# Mutations in a minibinder against a pathogenicity island protein

The target was a pathogenicity island protein, or possibly one domain of it. Its binding site was a largely helical surface, where tyrosines and aliphatic side chains lay among acidic and other polar residues.

Target sequence: MQQEQDQSLKLVKLQLKYHNLSGQIEAYDKSLKEIRYTRDLYNKYLSMNNEDAFAGLEMVEDEITDKLRSAIKEFQKVVKALDKLNGVESDNKVTDLTEWRKVNQ

Starting binder sequence: MSKEELAEELAREVEEAIERARREIRSGSFTLSSLLSTLSVFIRVVEIAVERGVYDEVEDALISLMDVLSELRQ

Structure prediction before any mutation:
Amino acid sequence: MQQEQDQSLKLVKLQLKYHNLSGQIEAYDKSLKEIRYTRDLYNKYLSMNNEDAFAGLEMVEDEITDKLRSAIKEFQKVVKALDKLNGVESDNKVTDLTEWRKVNQ
Amino acid sequence: MSKEELAEELAREVEEAIERARREIRSGSFTLSSLLSTLSVFIRVVEIAVERGVYDEVEDALISLMDVLSELRQ
Repeated sequence: MQQEQDQSLKLVKLQLKYHNLSGQIEAYDKSLKEIRYTRDLYNKYLSMNNEDAFAGLEMVEDEITDKLRSAIKEFQKVVKALDKLNGVESDNKVTDLTEWRKVNQ
Repeated sequence: MSKEELAEELAREVEEAIERARREIRSGSFTLSSLLSTLSVFIRVVEIAVERGVYDEVEDALISLMDVLSELRQ
């Protein structure tokens, strides 16, 4: 009885973390796409180089990439923990954004 | 709306984004959401200006908007 309640609470907390991480990963992915598209538009239409602006964008792009990689690693831990609680063995490893999209469809 | 009126409206929208971004950077409140909002203005204005044939009228404002991002390195 107490162990069943403890596992139910742990499951709920993991499910909330699962959805929170999914939202973070989606937001980071969208952010990277918008940064890249901005650079493409700038290069296509604005002929003047702006080294400092591009360096600023690159710095933010790198920071978001690091956060995205960390969020994916945490997502993998949550999925593994959820599988253990549900009694499921899984070979499904999420190591990058492409694998994340397959799991989150 | 005339091309001149459209160009003035787009330039004003860009100028407002510049002022907002600078204010947030100076106050230490510039977030990822602030960046995405800034990029959204840039993207939208470029696309409209190219489609409607008013790009030359807004180019300097667009360059200035991107110059604001250089302040992120400070």

The 74-residue binder faced this site with its second and third helices. All structures and binding effects described here were predicted by a model, and none is an experimental finding. Each variant was made from, and compared with, the parent sequence, meaning the best design up to that point.

## L36M

Against the target, the L36M variant was predicted to perform better than the parent sequence. In binder helix 2, Leu36 had rested against target Ser31, whereas methionine also reached Glu34 and Ile35. Its longer, flexible side chain probably followed the target helix more closely. Binder Leu39 also gained contact with target Leu57, and L36M was carried forward.

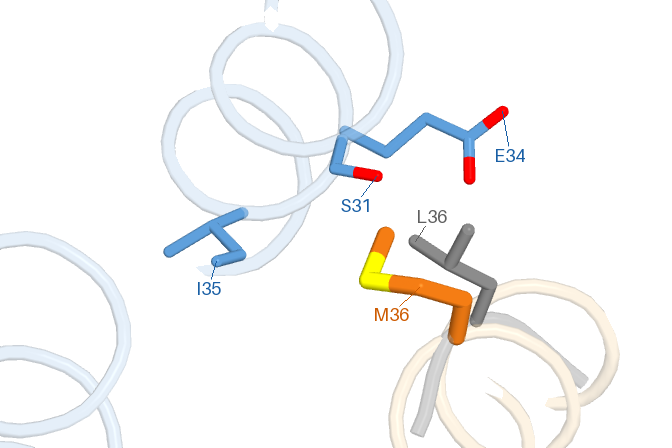
L36M near target Ser31, Glu34 and Ile35, with the old side chain gray, the new one orange and target residues blue. The close-ups each come from a single predicted structure, whose polar contacts are dashed; the text goes by what most predictions agree on, which may be fewer bonds.

## E47F/M66Y

As far as binding the target went, E47F/M66Y was predicted to be highly detrimental. Binder Glu47 had hydrogen-bonded to target Tyr37, while Met66, in binder helix 3, had lain against target Thr38 and Tyr42. The variant could not be placed reliably. Phenylalanine lacks a hydrogen-bonding group and tyrosine may have been too bulky, but their effects were not separated. Neither mutation was kept.

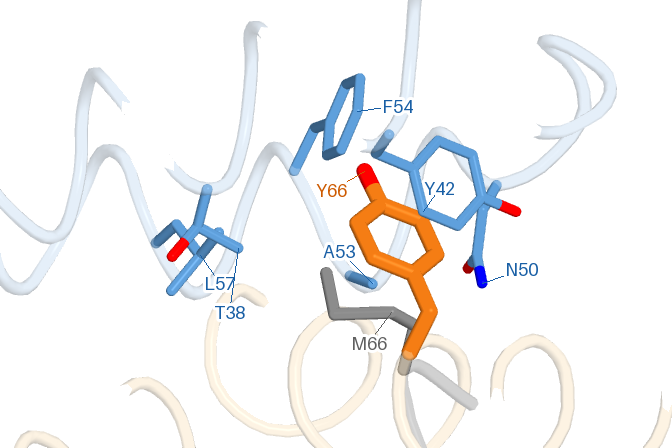
M66Y overlaid on the parent pose, near target Thr38, Tyr42, Ala53 and Phe54.

## L69F/S70G

Our model suggested that L69F/S70G enhanced recognition of the target. In binder helix 3, Phe69 met the same target residues as leucine, Ala53 and Leu57, perhaps covering them more fully with its ring. Binder Gly70 only grazed target Asp52 and Ala53, where serine had packed. Contacts also shifted around binder Met36, Leu39 and Met66. Both mutations were carried forward, although this comparison could not divide the credit.

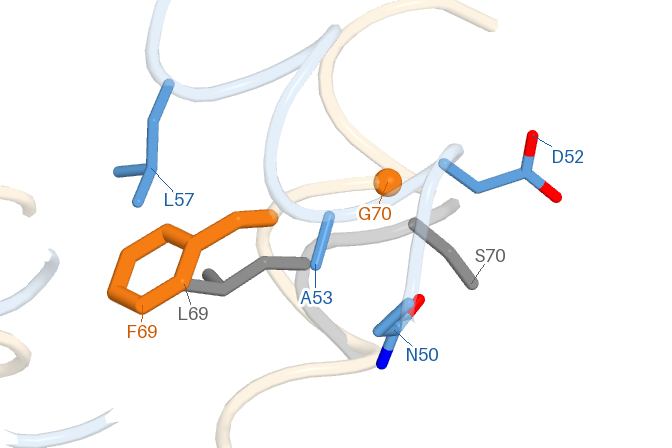
L69F/S70G near target Asn50, Asp52, Ala53 and Leu57.

## I43L

For the I43L variant, the predicted strength of binding shrank sharply. Ile43, in binder helix 2, had fitted against target Glu34, Tyr37 and Leu41, and no dependable arrangement emerged with leucine. Because the two side chains differ only in branching, this position appeared sensitive to shape, with hydrophobicity alone insufficient. The mutation was discarded.

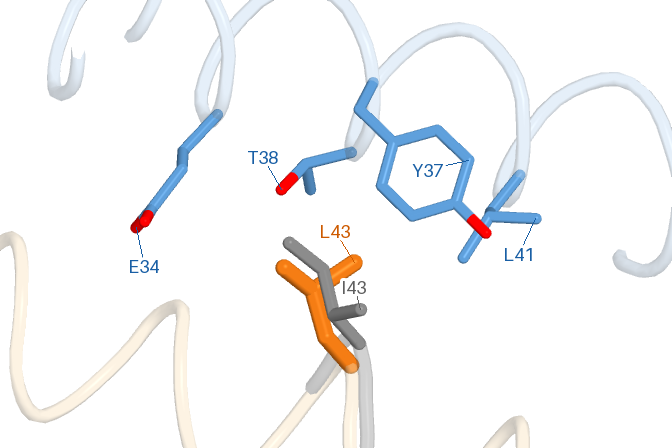
I43L near target Glu34, Tyr37, Thr38 and Leu41.

## E57S

Against the target, the E57S variant was predicted to perform on par with the parent sequence. Neither glutamate nor serine at this position in binder helix 3 touched the target consistently, which probably explained the tolerance. New contacts elsewhere, including a hydrogen bond from binder Tyr55 to the backbone of target Leu46, brought no clear advantage. The parent sequence was retained.

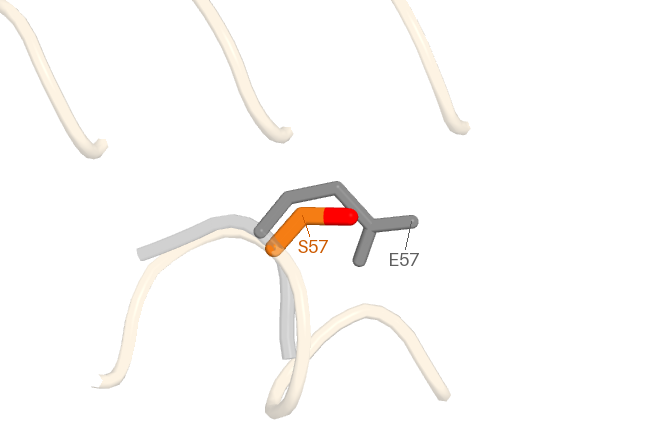
E57S, with no target residue close enough to be drawn.

## L39F/Y55F

For modelled binding to the target, L39F/Y55F was strongly detrimental. In binder helix 2, Phe39 kept leucine's contacts with target Ile35 and Thr38 but exchanged Glu34 for Leu57. In binder helix 3, Phe55 still lay against target Tyr45 and Leu46 but, lacking the hydroxyl, lost the hydrogen bond to the Tyr45 backbone. Crowding by the ring at position 39 was one possible cause, though neither mutation was tested alone. Both were dropped.

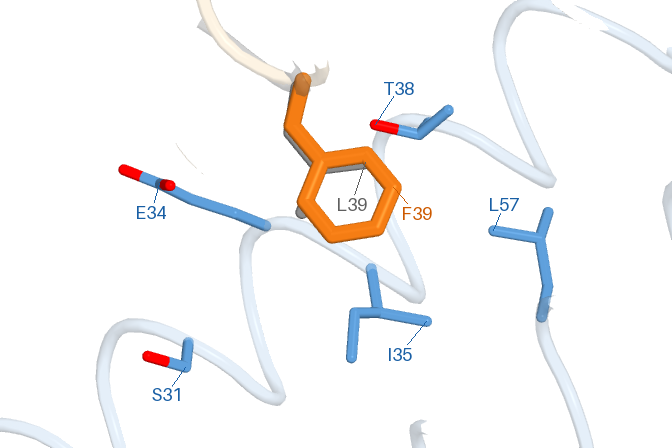
L39F near target Glu34, Ile35, Thr38 and Leu57.

## I43M/M66Q

Our model suggested that I43M/M66Q severely hindered recognition of the target. Binder Ile43 had contacted target Glu34, Tyr37 and Leu41, and binder Met66 had contacted target Tyr42 and Ala53. With no trustworthy pose, the new contacts were unknown. Methionine may have fitted position 43 poorly, or the polar glutamine may have been ill suited to a largely nonpolar patch. The pair was rejected.

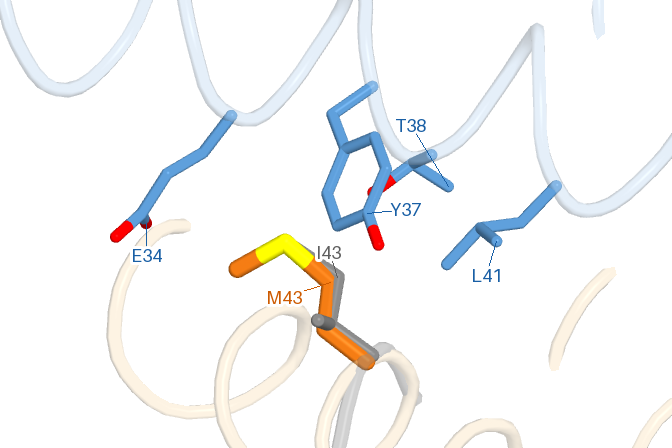
I43M overlaid on the parent pose, near target Glu34, Tyr37, Thr38 and Leu41.

## L39M/L62R

For the L39M/L62R variant, the computed strength of binding fell steeply. Binder Leu39 had nestled against target Glu34, Ile35 and Thr38, while Leu62, in binder helix 3, had only brushed target Leu46. The model found no convincing complex. A charge near that leucine, or altered packing at position 39, could have been responsible. The parent sequence stood.

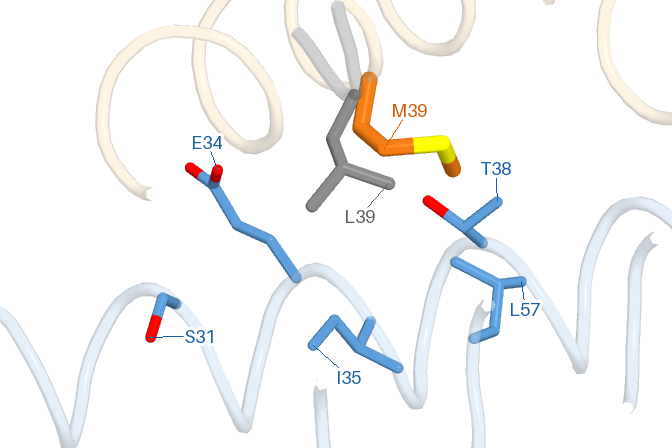
L39M overlaid on the parent pose, near target Glu34, Ile35, Thr38 and Leu57.

## E59L/L62R

Against the target, the E59L/L62R variant was predicted to perform far worse than the parent sequence. Binder Glu59 had made glancing contact with target Tyr45 and Leu46, and binder Leu62 with the latter. The variant's placement was again uncertain. The recurrence of L62R pointed to arginine as a liability, but did not clear either accompanying mutation. The variant was set aside.

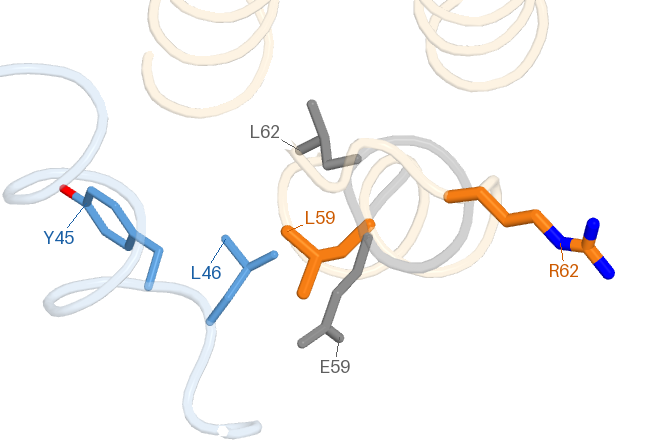
E59L/L62R overlaid on the parent pose, near target Tyr45 and Leu46.

## I63M

As far as binding the target went, I63M was predicted to be neutral. In binder helix 3, methionine preserved isoleucine's contacts with target Leu46 and Met48 and extended to Tyr42. Either hydrophobic side chain apparently served these loop residues adequately, and the mutation was not adopted.

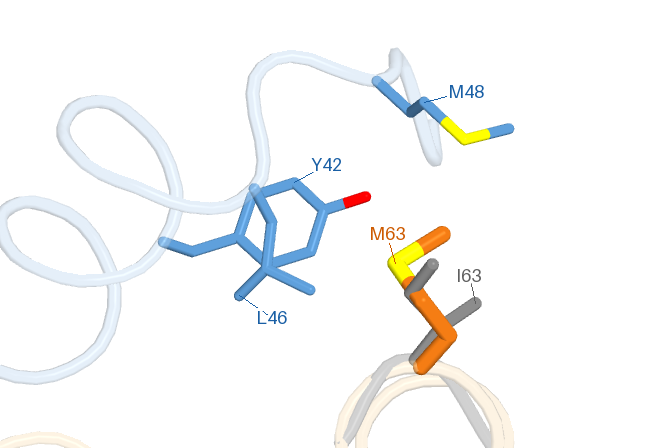
I63M near target Tyr42, Leu46 and Met48.

## F42H/R73Y

Our model suggested that F42H/R73Y greatly hindered recognition of the target. Phe42, in binder helix 2, had packed against target Thr38 and Tyr42. Arg73, near the binder's C-terminus, had formed a salt bridge with target Asp52 and lain along Ala55, Gly56 and Met59. No reliable pose was obtained. The smaller, more polar ring at position 42 or the lost charge at 73 could each have contributed, and neither mutation was kept.

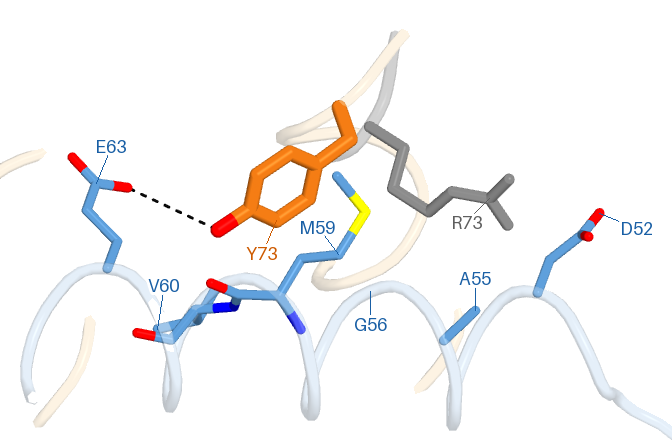
R73Y near target Asp52, Ala55, Gly56 and Met59.

## L62F/L72V

For the L62F/L72V variant, the expected strength of binding shrank greatly. In binder helix 3, Phe62 engaged target Leu46 more fully than leucine had. However, binder Leu72 had rested on target Val60, and the shorter valine only skimmed Met59 and Val60. Lost reach at position 72 or excess bulk at 62 may have outweighed the added contact. Both mutations were discarded.

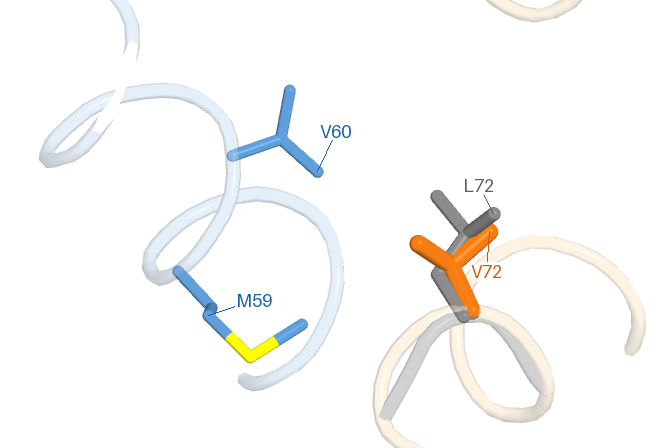
L72V near target Met59 and Val60.

## I43H/Y55I

Against the target, the I43H/Y55I variant was predicted to perform better than the parent sequence. Binder His43 retained isoleucine's packing against target Glu34, Tyr37 and Leu41, added Thr38, and hydrogen-bonded to Thr38 and to both the side chain and backbone of Glu34. Binder Ile55 kept contact with target Leu46 but gave up tyrosine's packing and backbone hydrogen bond with Tyr45.

Histidine can donate and accept hydrogen bonds while packing as a flat ring, which plausibly suited this partly polar patch. Its contribution was not isolated, however, and both mutations were carried forward.

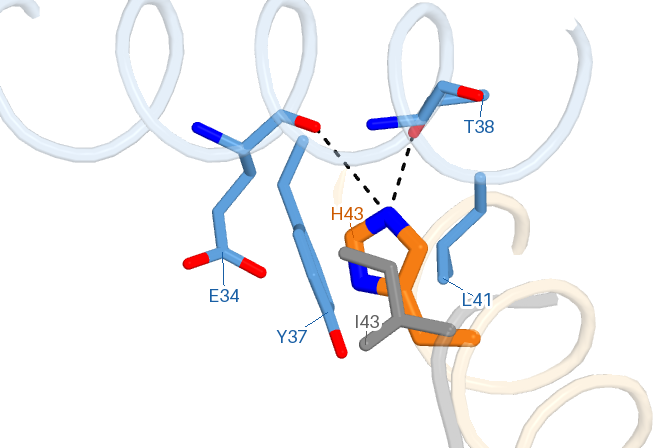
I43H near target Glu34, Tyr37, Thr38 and Leu41.

## G70A

In terms of predicted binding to the target, G70A was neutral. Binder Gly70 had scarcely reached target Asp52 and Ala53, and the added methyl group settled against Asp52. There seemed to be room for a small side chain but little to gain from it, so glycine stayed.

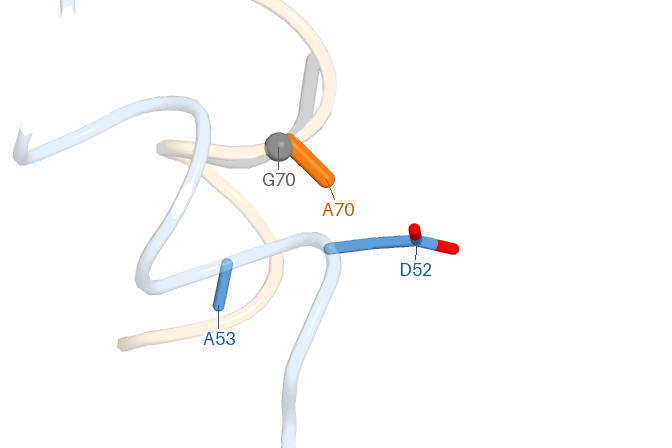
G70A near target Asp52 and Ala53.

## F69L

Our model suggested that F69L hindered recognition of the target. Binder Phe69 had packed against target Ala53 and Leu57, whereas the restored leucine made only marginal contact with Gly56 and Leu57. Binder Met66 also lost contact with target Phe54. This reversion isolated position 69 and supported the inference that the larger ring filled the space better. Phenylalanine was retained.

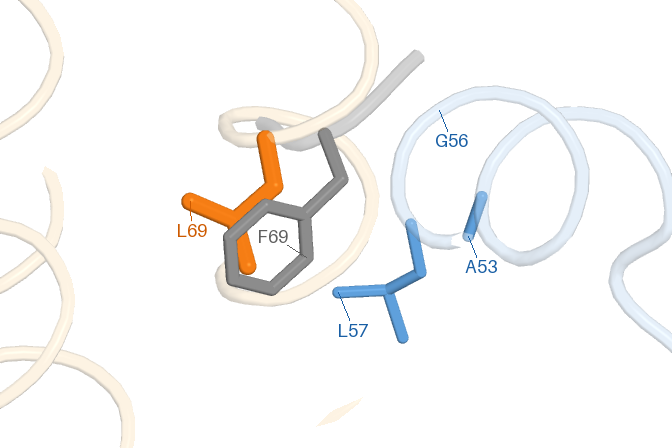
F69L near target Ala53, Gly56 and Leu57.

## E47Q

For the E47Q variant, the modelled strength of binding persisted at about the same level. Binder Gln47 preserved the hydrogen bond to target Tyr37, though not glutamate's packing against it. The negative charge therefore appeared dispensable, but the parent sequence was left unchanged.

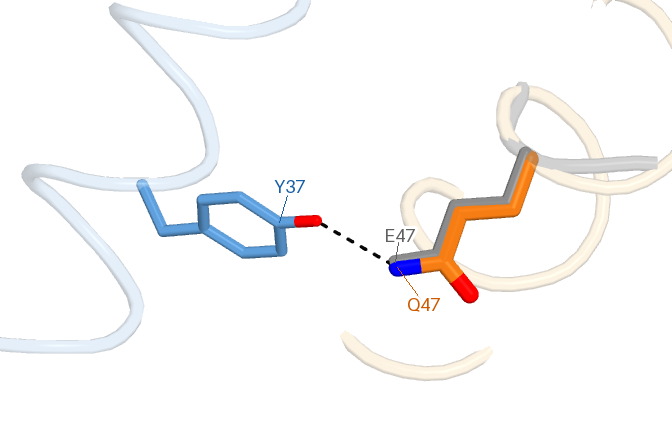
E47Q near target Tyr37.

## The combined mutations, L36M/I43H/Y55I/L69F/S70G

The best design overall carried L36M/I43H/Y55I/L69F/S70G. It was predicted to bind far better than the starting design, and its interface was modelled with confidence.

Final binder sequence: MSKEELAEELAREVEEAIERARREIRSGSFTLSSLMSTLSVFHRVVEIAVERGVIDEVEDALISLMDVFGELRQ

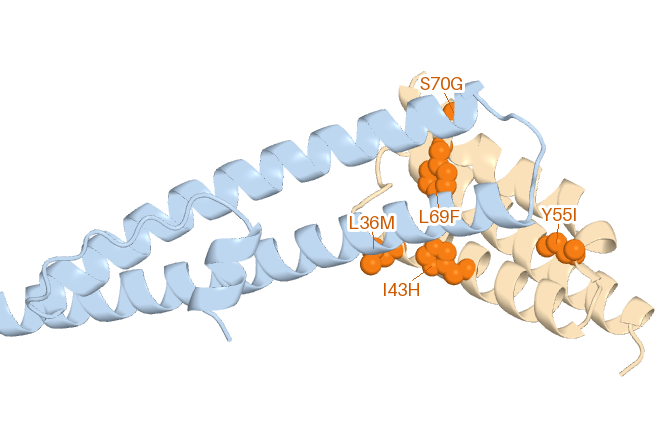
The final complex, with the target pale blue, the binder pale orange and side chains that differ from the start shown as orange spheres.

## What the predictions favored

On binder helix 2, the predictions favored flexible Met36 beside a hydrophobic face of Leu32, Leu35, Leu39, Phe42, Val46 and Val50. Position 43 appeared to need a precise fit, and did best as a hydrogen-bonding histidine, tested only together with Ile55. At position 47, either glutamate or glutamine supplied a hydrogen bond to target Tyr37.

On binder helix 3, the clearest preference was for aromatic Phe69 over target Ala53 and Leu57, with glycine or alanine at position 70. Nonpolar side chains at binder positions 55, 62, 63 and 66 covered target Tyr42, Leu46, Met48 and Phe54. Binder Asp67 hydrogen-bonded to target Asn50, and binder Arg73 paired with target Asp52, although neither interaction was tested alone.

The predictions argued directly against leucine at binder positions 43 and 69. They also disfavored E47F/M66Y, L39F/Y55F, I43M/M66Q, F42H/R73Y, L62F/L72V and both pairs containing L62R. Although individual mutations in those pairs could not be blamed, the results suggested avoiding added charge or polarity at positions 42, 62 and 66, and preserving the shapes of Leu39, Met66 and Leu72 and the charge of Arg73.